# Reading the interface between a minibinder and RaiA

The target was the ribosome-associated translation inhibitor RaiA from Lentisphaerota, and the sequence used may be a single domain of the protein.

Target sequence: MEITVSGRHFDVTEQIRQKVIDALTADFADLPLKIISATAVLDVQGNRAIADIVVNIKNLTAKAQVEDFDLYKAIDAAVLKAATQARKYLDKRQHHKNGETLVELEMKNAEKAKAVSEE

The binder was a helical minibinder of 94 residues.

Starting design: SKELEREVNEMLDRMSREELIQLMKEMIEFFEEHPELLREPGARYIYNQVRRFYRKVLAELGSEDEEAARKRIKDFLDFQLVNFLKYYRRVKAQ

The site on RaiA brought together three stretches of chain. His9 to Ile16 ran from a loop into a helix, Val44 to Ala49 formed two strand ends and the loop between them, and Phe69 to Tyr72 led into another helix. The binder faced them with its helices 1, 4 and 5.

All structures and binding outcomes described here came from computational prediction, not from experiment. Each mutant was built on the running best, initially the starting design, and compared with it. Replaced residues always belong to the binder.

## The binder's surface and the target's loops

The first mutant changed Ser16 to Thr, in a binder loop that had no lasting contact with RaiA. Computed binding stayed about level. The threonine made no lasting contact either, so its extra methyl group probably had nothing to act on, and the starting design remained the running best.

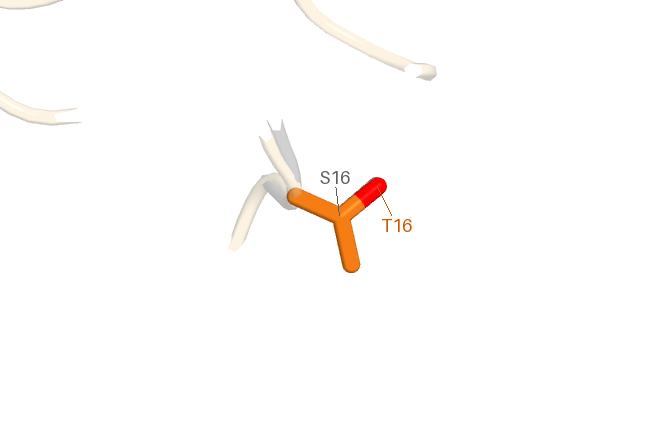
Ser16 to Thr, with no target residue near enough to draw; in the close-ups, old side chains are gray, new ones orange and target residues blue. Here and below, any dashes link polar atoms that lie close in one sampled model; the discussion ignores those that don't recur across predictions.

Asn48 to Val, in helix 4, was paired with Asn83 to Lys, in helix 5. Asn48 had hydrogen-bonded to the target's Asn47 and Gly46 backbone, while Asn83 had rested against the target's Phe10 and Asp11 and bonded to the Asp11 backbone. Computed binding went down sharply, and the model could not place the binder reliably. Valine has no hydrogen-bonding side chain, and lysine is much longer than asparagine, so either could have broken a polar link.

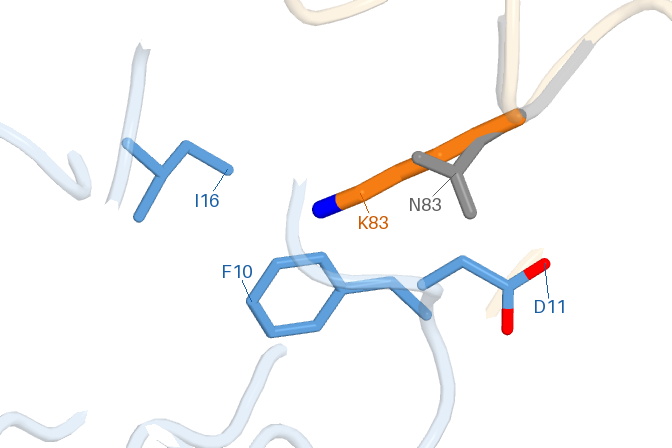
Asn83 to Lys, overlaid on the earlier pose, near the target's Phe10, Asp11 and Ile16.

In helix 1, Glu5 to His altered a residue that lay against the target's Thr13 and hydrogen-bonded to the backbone of its Glu14. This replacement alone sent computed binding far down and left the pose uncertain. Backbone NH groups at the start of a helix make good partners for a carboxylate, and histidine probably could not match the glutamate's reach or charge there.

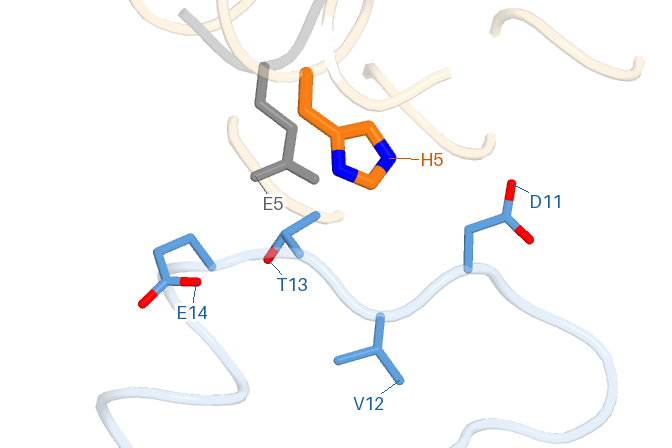
Glu5 to His beside the target's Asp11, Val12, Thr13 and Glu14.

## The faces of helices 4 and 5

The next mutant combined Tyr45 to Val with Asp78 to Glu. From helix 4, Tyr45 had touched the target's Val44, Gly46, Arg48 and Ala49 and hydrogen-bonded to the backbone of Phe69 and Leu71. Asp78, in helix 5, had leaned on the target's Gln15. A large drop in computed binding followed, with no dependable pose. Valine lacks both the ring and the hydroxyl that let tyrosine bridge two parts of the site, making it the likelier cause, although the replacements were not separated.

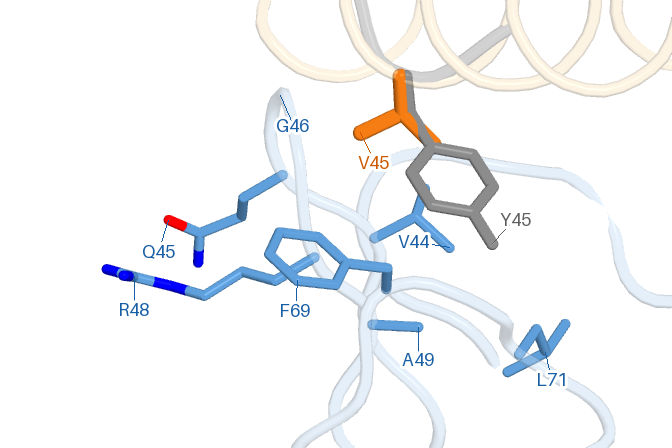
Tyr45 to Val, overlaid on the earlier pose, among target residues including Val44, Arg48, Phe69 and Leu71.

Asp75 to Glu and Val82 to Lys both fell in helix 5. The backbone of Asp75 had hydrogen-bonded to the target's Gln15, and Val82 had sat against its Thr13. Computed binding went down steeply, and no trustworthy complex emerged. A backbone bond could in principle survive a new side chain, so suspicion fell more on the long, charged lysine occupying a small nonpolar contact.

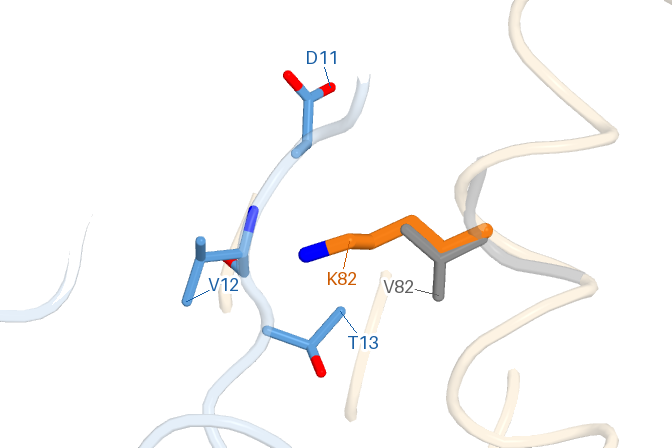
Val82 to Lys, overlaid on the earlier pose, near the target's Asp11, Val12 and Thr13.

Tyr45 to Glu was then tried with Phe79 to Trp. Tyr45 had spanned the target's Val44 and Phe69 stretches, and Phe79, in helix 5, had nestled against the target's Thr13, Ile16, Leu71 and Tyr72. The pair lowered computed binding greatly and left the binder's position unresolved. Trading the tyrosine ring for a charge could explain this, but the mutant said little about the tryptophan by itself.

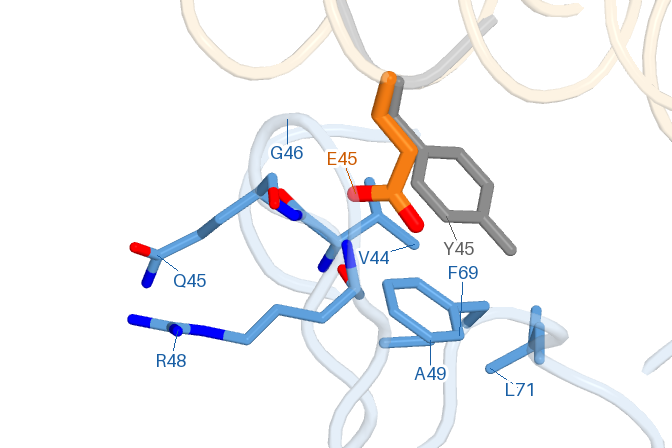
Tyr45 to Glu, overlaid on the earlier pose, with target residues including Val44, Ala49, Phe69 and Leu71.

## Beside the target's Gly46 and Asp11 loops

Another mutant joined Arg44 to Trp, in helix 4, with Lys86 to Leu, in helix 5. Arg44 had lain against the target's Gly46, whereas Lys86 had only grazed its Asp11. Computed binding fell a long way, and the model offered no reliable arrangement. A rigid indole may have crowded the Gly46 loop, and leucine removed a positive charge near an acidic residue. Either could have contributed.

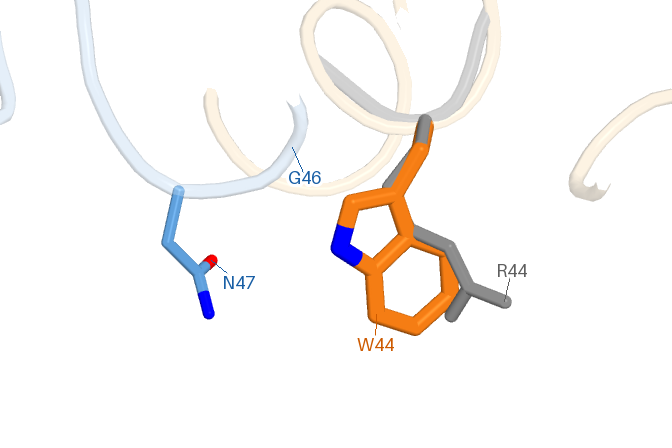
Arg44 to Trp, overlaid on the earlier pose, beside the target's Gly46 and Asn47.

Arg44 to Val came with Arg52 to Gln, replacing helix 4 arginines that had touched the target's Gly46 and Phe69, respectively. Computed binding was essentially unchanged, so neither replacement was kept. Both new residues held those same contacts, while the binder's Gln49 settled against Phe69 and its Tyr45 lost touch with Gly46. Apparently neither contact depended on a positive charge.

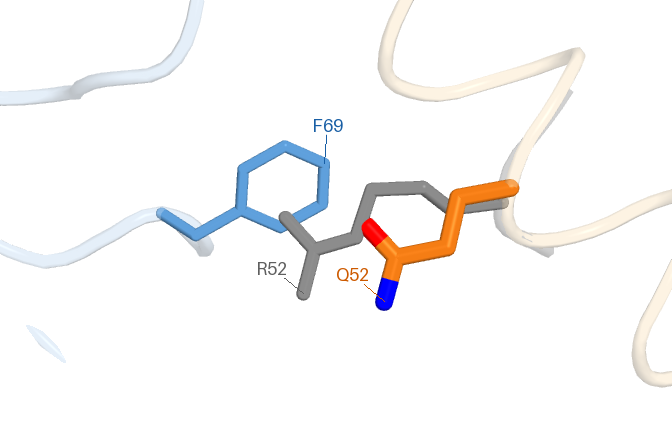
Arg52 to Gln next to the target's Phe69.

Arg44 to Tyr was tested alone, again changing the residue that lay against the target's Gly46. Down went computed binding, by a wide margin, and the pose became unreliable. Since valine had been tolerated, losing arginine was unlikely to be the problem. More probably, a stiff aromatic ring did not fit where a flexible or short side chain could.

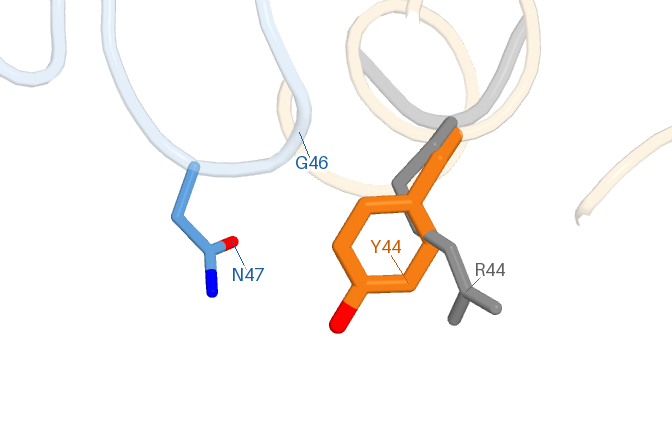
Arg44 to Tyr, overlaid on the earlier pose, by the target's Gly46 and Asn47.

Gly42 to Arg, in helix 4, accompanied Lys86 to Arg. Gly42 had just brushed the target's His9 and Val44, as Lys86 had its Asp11. The result was a severe decline in computed binding, without a convincing pose. The replacement at 86 preserved the charge, so the large side chain at 42 was the more plausible obstacle. Even a lightly contacting glycine may occupy a spot with little spare room.

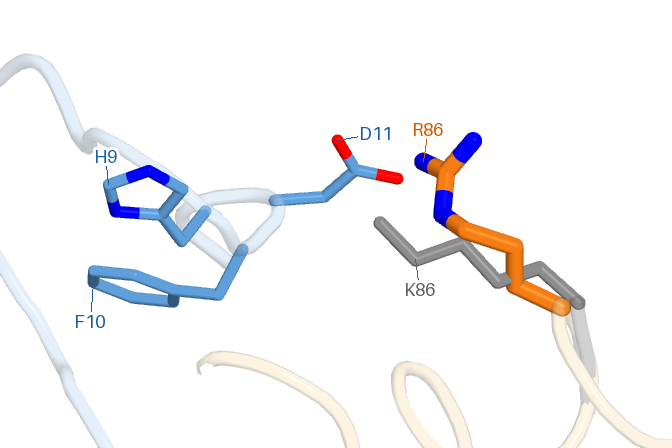
Lys86 to Arg, overlaid on the earlier pose, near the target's His9, Phe10 and Asp11.

Pro41 to Thr and Val82 to Thr came next. Pro41, in helix 4, had pressed against the target's His9 and Gln45 and shared a backbone hydrogen bond with its Gly46, while Val82 had met its Thr13. Computed binding went far down, and the binder had no well-defined placement. Removing proline may have loosened the local backbone, or a hydroxyl may have spoiled the nonpolar contact at 82.

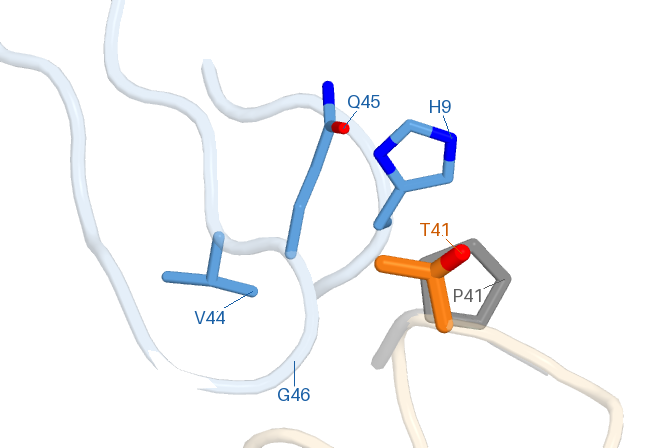
Pro41 to Thr, overlaid on the earlier pose, among the target's His9, Val44, Gln45 and Gly46.

Asp78 to Glu returned, this time with Asn83 to Asp. The old residues had touched the target's Gln15 and its Phe10 and Asp11, respectively. Computed binding dropped heavily, again with no secure pose. Aspartate lacks the amide NH₂ that probably supplied the bond to the Asp11 backbone, and it brings a negative charge near that acidic residue. The glutamate could not be cleared of blame, however.

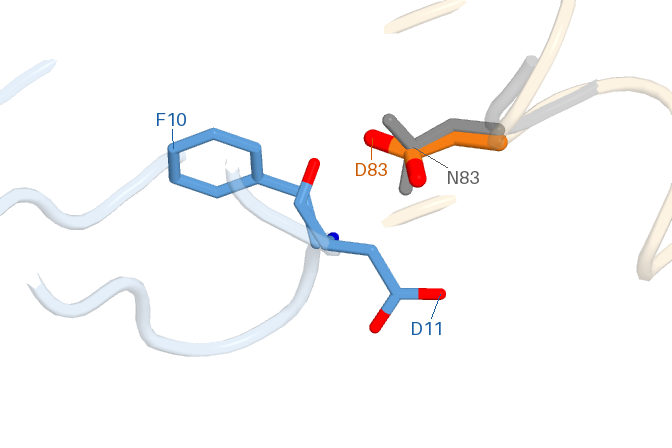
Asn83 to Asp, overlaid on the earlier pose, facing the target's Phe10 and Asp11.

Lys86 to Val, on its own, replaced the residue that skimmed the target's Asp11. Computed binding went down, clearly but less drastically. Valine still skimmed Asp11, and the binder's Tyr45 gained contact with the target's Asn47 and a backbone hydrogen bond with its Gly46. Those gains did not explain the decline, which may have reflected lost charge attraction or valine's poor fit to a helix. The starting design was still the running best.

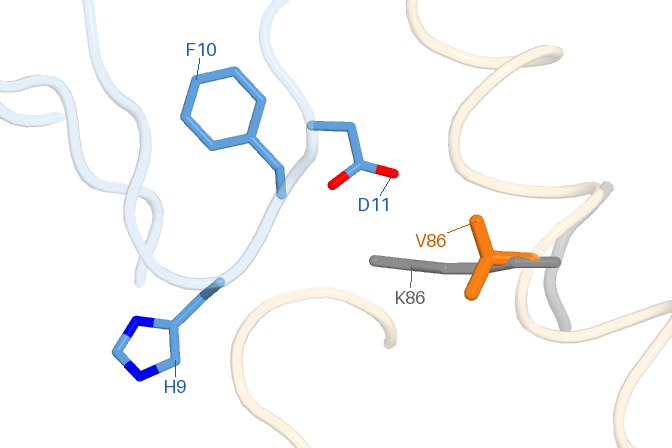
Lys86 to Val near the target's His9, Phe10 and Asp11.

## Helix 2 and the region around the target's Phe69 and Leu71

Glu33 to Lys reversed a charge in helix 2, at a position with no sustained target contact. Computed binding went up, and this mutant became the running best. The lysine also stayed clear of RaiA, although the binder's Gln49 now lay against the target's Phe69. An indirect effect through charge or helix packing was possible, but the contacts gave no clear explanation.

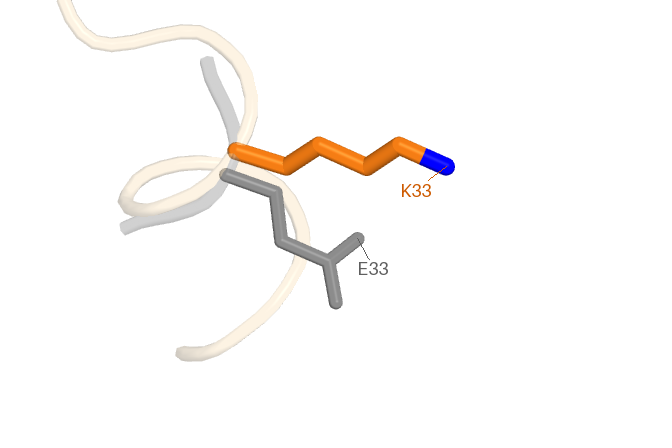
Glu33 to Lys, with no target residue close enough to show.

On that background, Arg44 to Trp was combined with Phe79 to Gly. Arg44 had touched the target's Gly46, and Phe79 its Thr13, Ile16, Leu71 and Tyr72. Computed binding plunged, leaving no credible pose. Both replacements were suspect: one put a ring back beside Gly46, and the other emptied a hydrophobic contact while probably weakening helix 5.

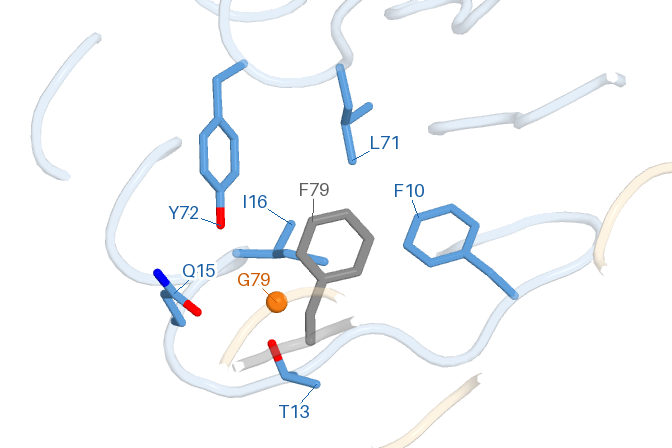
Phe79 to Gly, overlaid on the earlier pose, with target residues including Thr13, Ile16, Leu71 and Tyr72.

Arg44 to Ser and Gln49 to Ser shortened two side chains in helix 4. Arg44 had rested on the target's Gly46, while Gln49 had touched its Phe69 and hydrogen-bonded to that residue's backbone. Computed binding rose, and both serines were carried into the new running best.

Ser44 hydrogen-bonded to the Gly46 backbone, whereas Ser49 hardly reached Phe69. The binder's Asn48 now lay against the target's Gly46 and Asn47, and the binder's Arg52 took over from it in hydrogen-bonding to Asn47. Meanwhile, the binder's Pro41 lost its backbone bond to Gly46, and its Tyr45 lost contact with that glycine. Smaller side chains may have let the target loop settle differently against the helix, though neither serine could be credited alone.

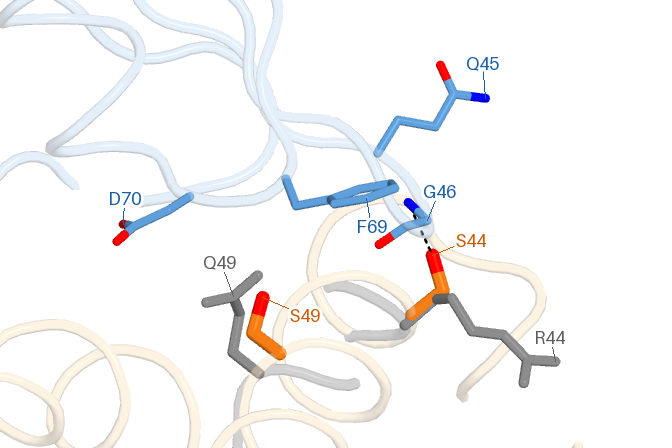
Arg44 to Ser and Gln49 to Ser, with the target's Gln45, Gly46, Phe69 and Asp70.

Tyr45 to Gln was then paired with Asn83 to Asp. Tyr45 had been touching the target's Val44, Gln45, Arg48 and Ala49 and bonding to the Phe69 and Leu71 backbone, and Asn83 still held the target's Phe10 and Asp11. Computed binding went down substantially, and the model lost confidence in the pose. Glutamine can hydrogen-bond but offers no broad ring, and aspartate probably disrupted the link to Asp11, so either could have been responsible.

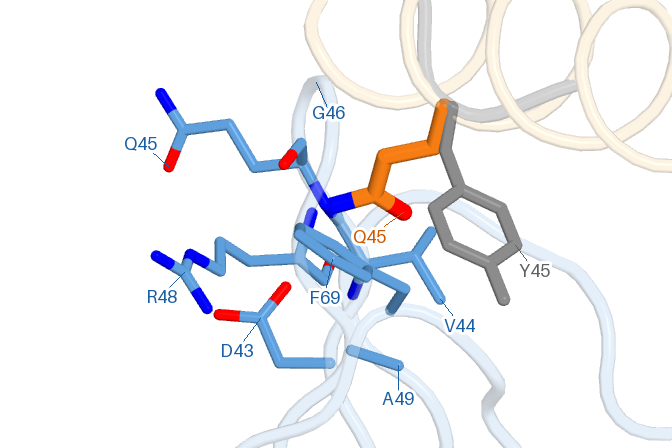
Tyr45 to Gln, overlaid on the earlier pose, among target residues including Val44, Gln45, Arg48 and Phe69.

## Helix 5 along the target's His9 to Ile16

Asp78 to Leu and Phe79 to Trp changed neighbors in helix 5. Asp78 had met the target's Gln15, and Phe79 its Thr13, Ile16, Leu71 and Tyr72. Together they raised computed binding, and the mutant took over as the running best.

Leu78 stayed against Gln15. Trp79 kept the phenylalanine's partners, reached the target's Phe10 as well, and hydrogen-bonded to Gln15 through its own backbone. In helix 1, Lys2 and Glu5 now touched the target's Glu14, and Glu5 added a bond to the Gln15 backbone. The larger ring plausibly filled the hydrophobic patch better, while leucine may have steadied the helix, but their shares were not separable. The earlier drop with Trp79 now seemed more likely to have come from its companion, Tyr45 to Glu.

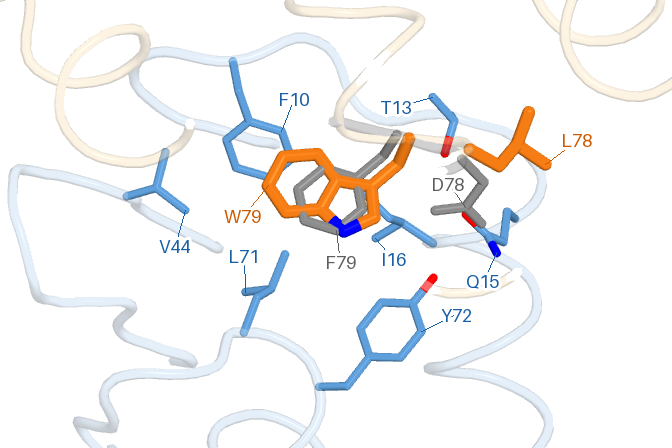
Phe79 to Trp and Asp78 to Leu, with target residues including Phe10, Gln15, Ile16, Leu71 and Tyr72.

Asn83 to His was made alongside Tyr87 to Lys, also in helix 5. Asn83 had contacted the target's Phe10 and bonded to its Asp11 backbone, while Tyr87 had only glanced off its His9. Computed binding went down markedly, with no reliable pose, and both replacements were discarded. Histidine may have been too bulky to reproduce the asparagine's bond, although losing the tyrosine could also have mattered.

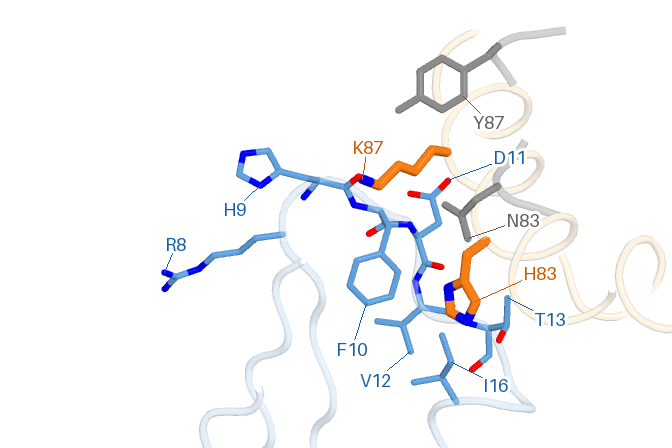
Asn83 to His and Tyr87 to Lys, overlaid on the earlier pose, near target residues including His9, Phe10 and Asp11.

## The whole interface

The best design overall carried Glu33 to Lys, Arg44 to Ser, Gln49 to Ser, Asp78 to Leu and Phe79 to Trp. Its computed binding was far above that of the starting design, and its interface was predicted with confidence.

Final design: SKELEREVNEMLDRMSREELIQLMKEMIEFFEKHPELLREPGASYIYNSVRRFYRKVLAELGSEDEEAARKRIKDFLLWQLVNFLKYYRRVKAQ

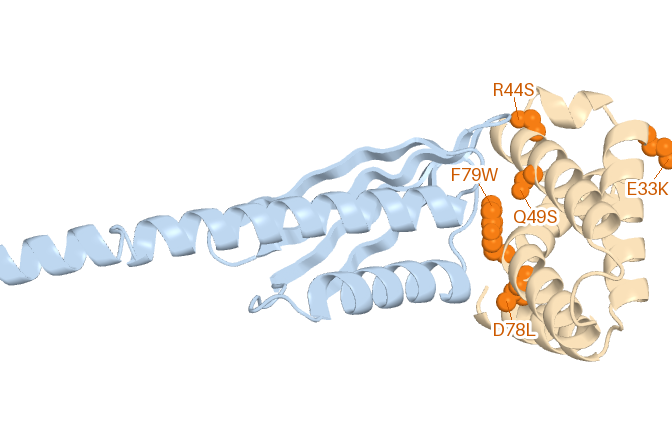
The final complex, with the target pale blue, the binder pale orange and the side chains that differ from the start shown as orange spheres.

## What RaiA wants from a binder

The predictions favored two aromatic anchors on the binder. Tyr45 linked the target's Val44 to Ala49 stretch with the backbone of Phe69 and Leu71. Trp79, introduced with Leu78, covered the target's Phe10, Thr13, Ile16, Leu71 and Tyr72. Every mutant that removed either ring did poorly, though each also carried a second replacement.

Around these anchors, the predictions favored side chains that could bond to the target's backbone: Glu5 at Glu14 and Gln15, Ser44 and Asn48 at Gly46, and Asn83 at Asp11. They also supported keeping Pro41, Gly42 and Val82 compact, retaining Lys86, and pairing Ser44 with Ser49. Lys33 helped for reasons that remained unclear.

The clearest things to avoid, each tested alone, were histidine at binder position 5, tyrosine at 44 and valine at 86. Paired replacements also argued, less directly, against tryptophan at 44, a long side chain at 42, polar residues at 82, glutamate at 78, and giving up the asparagine at 83.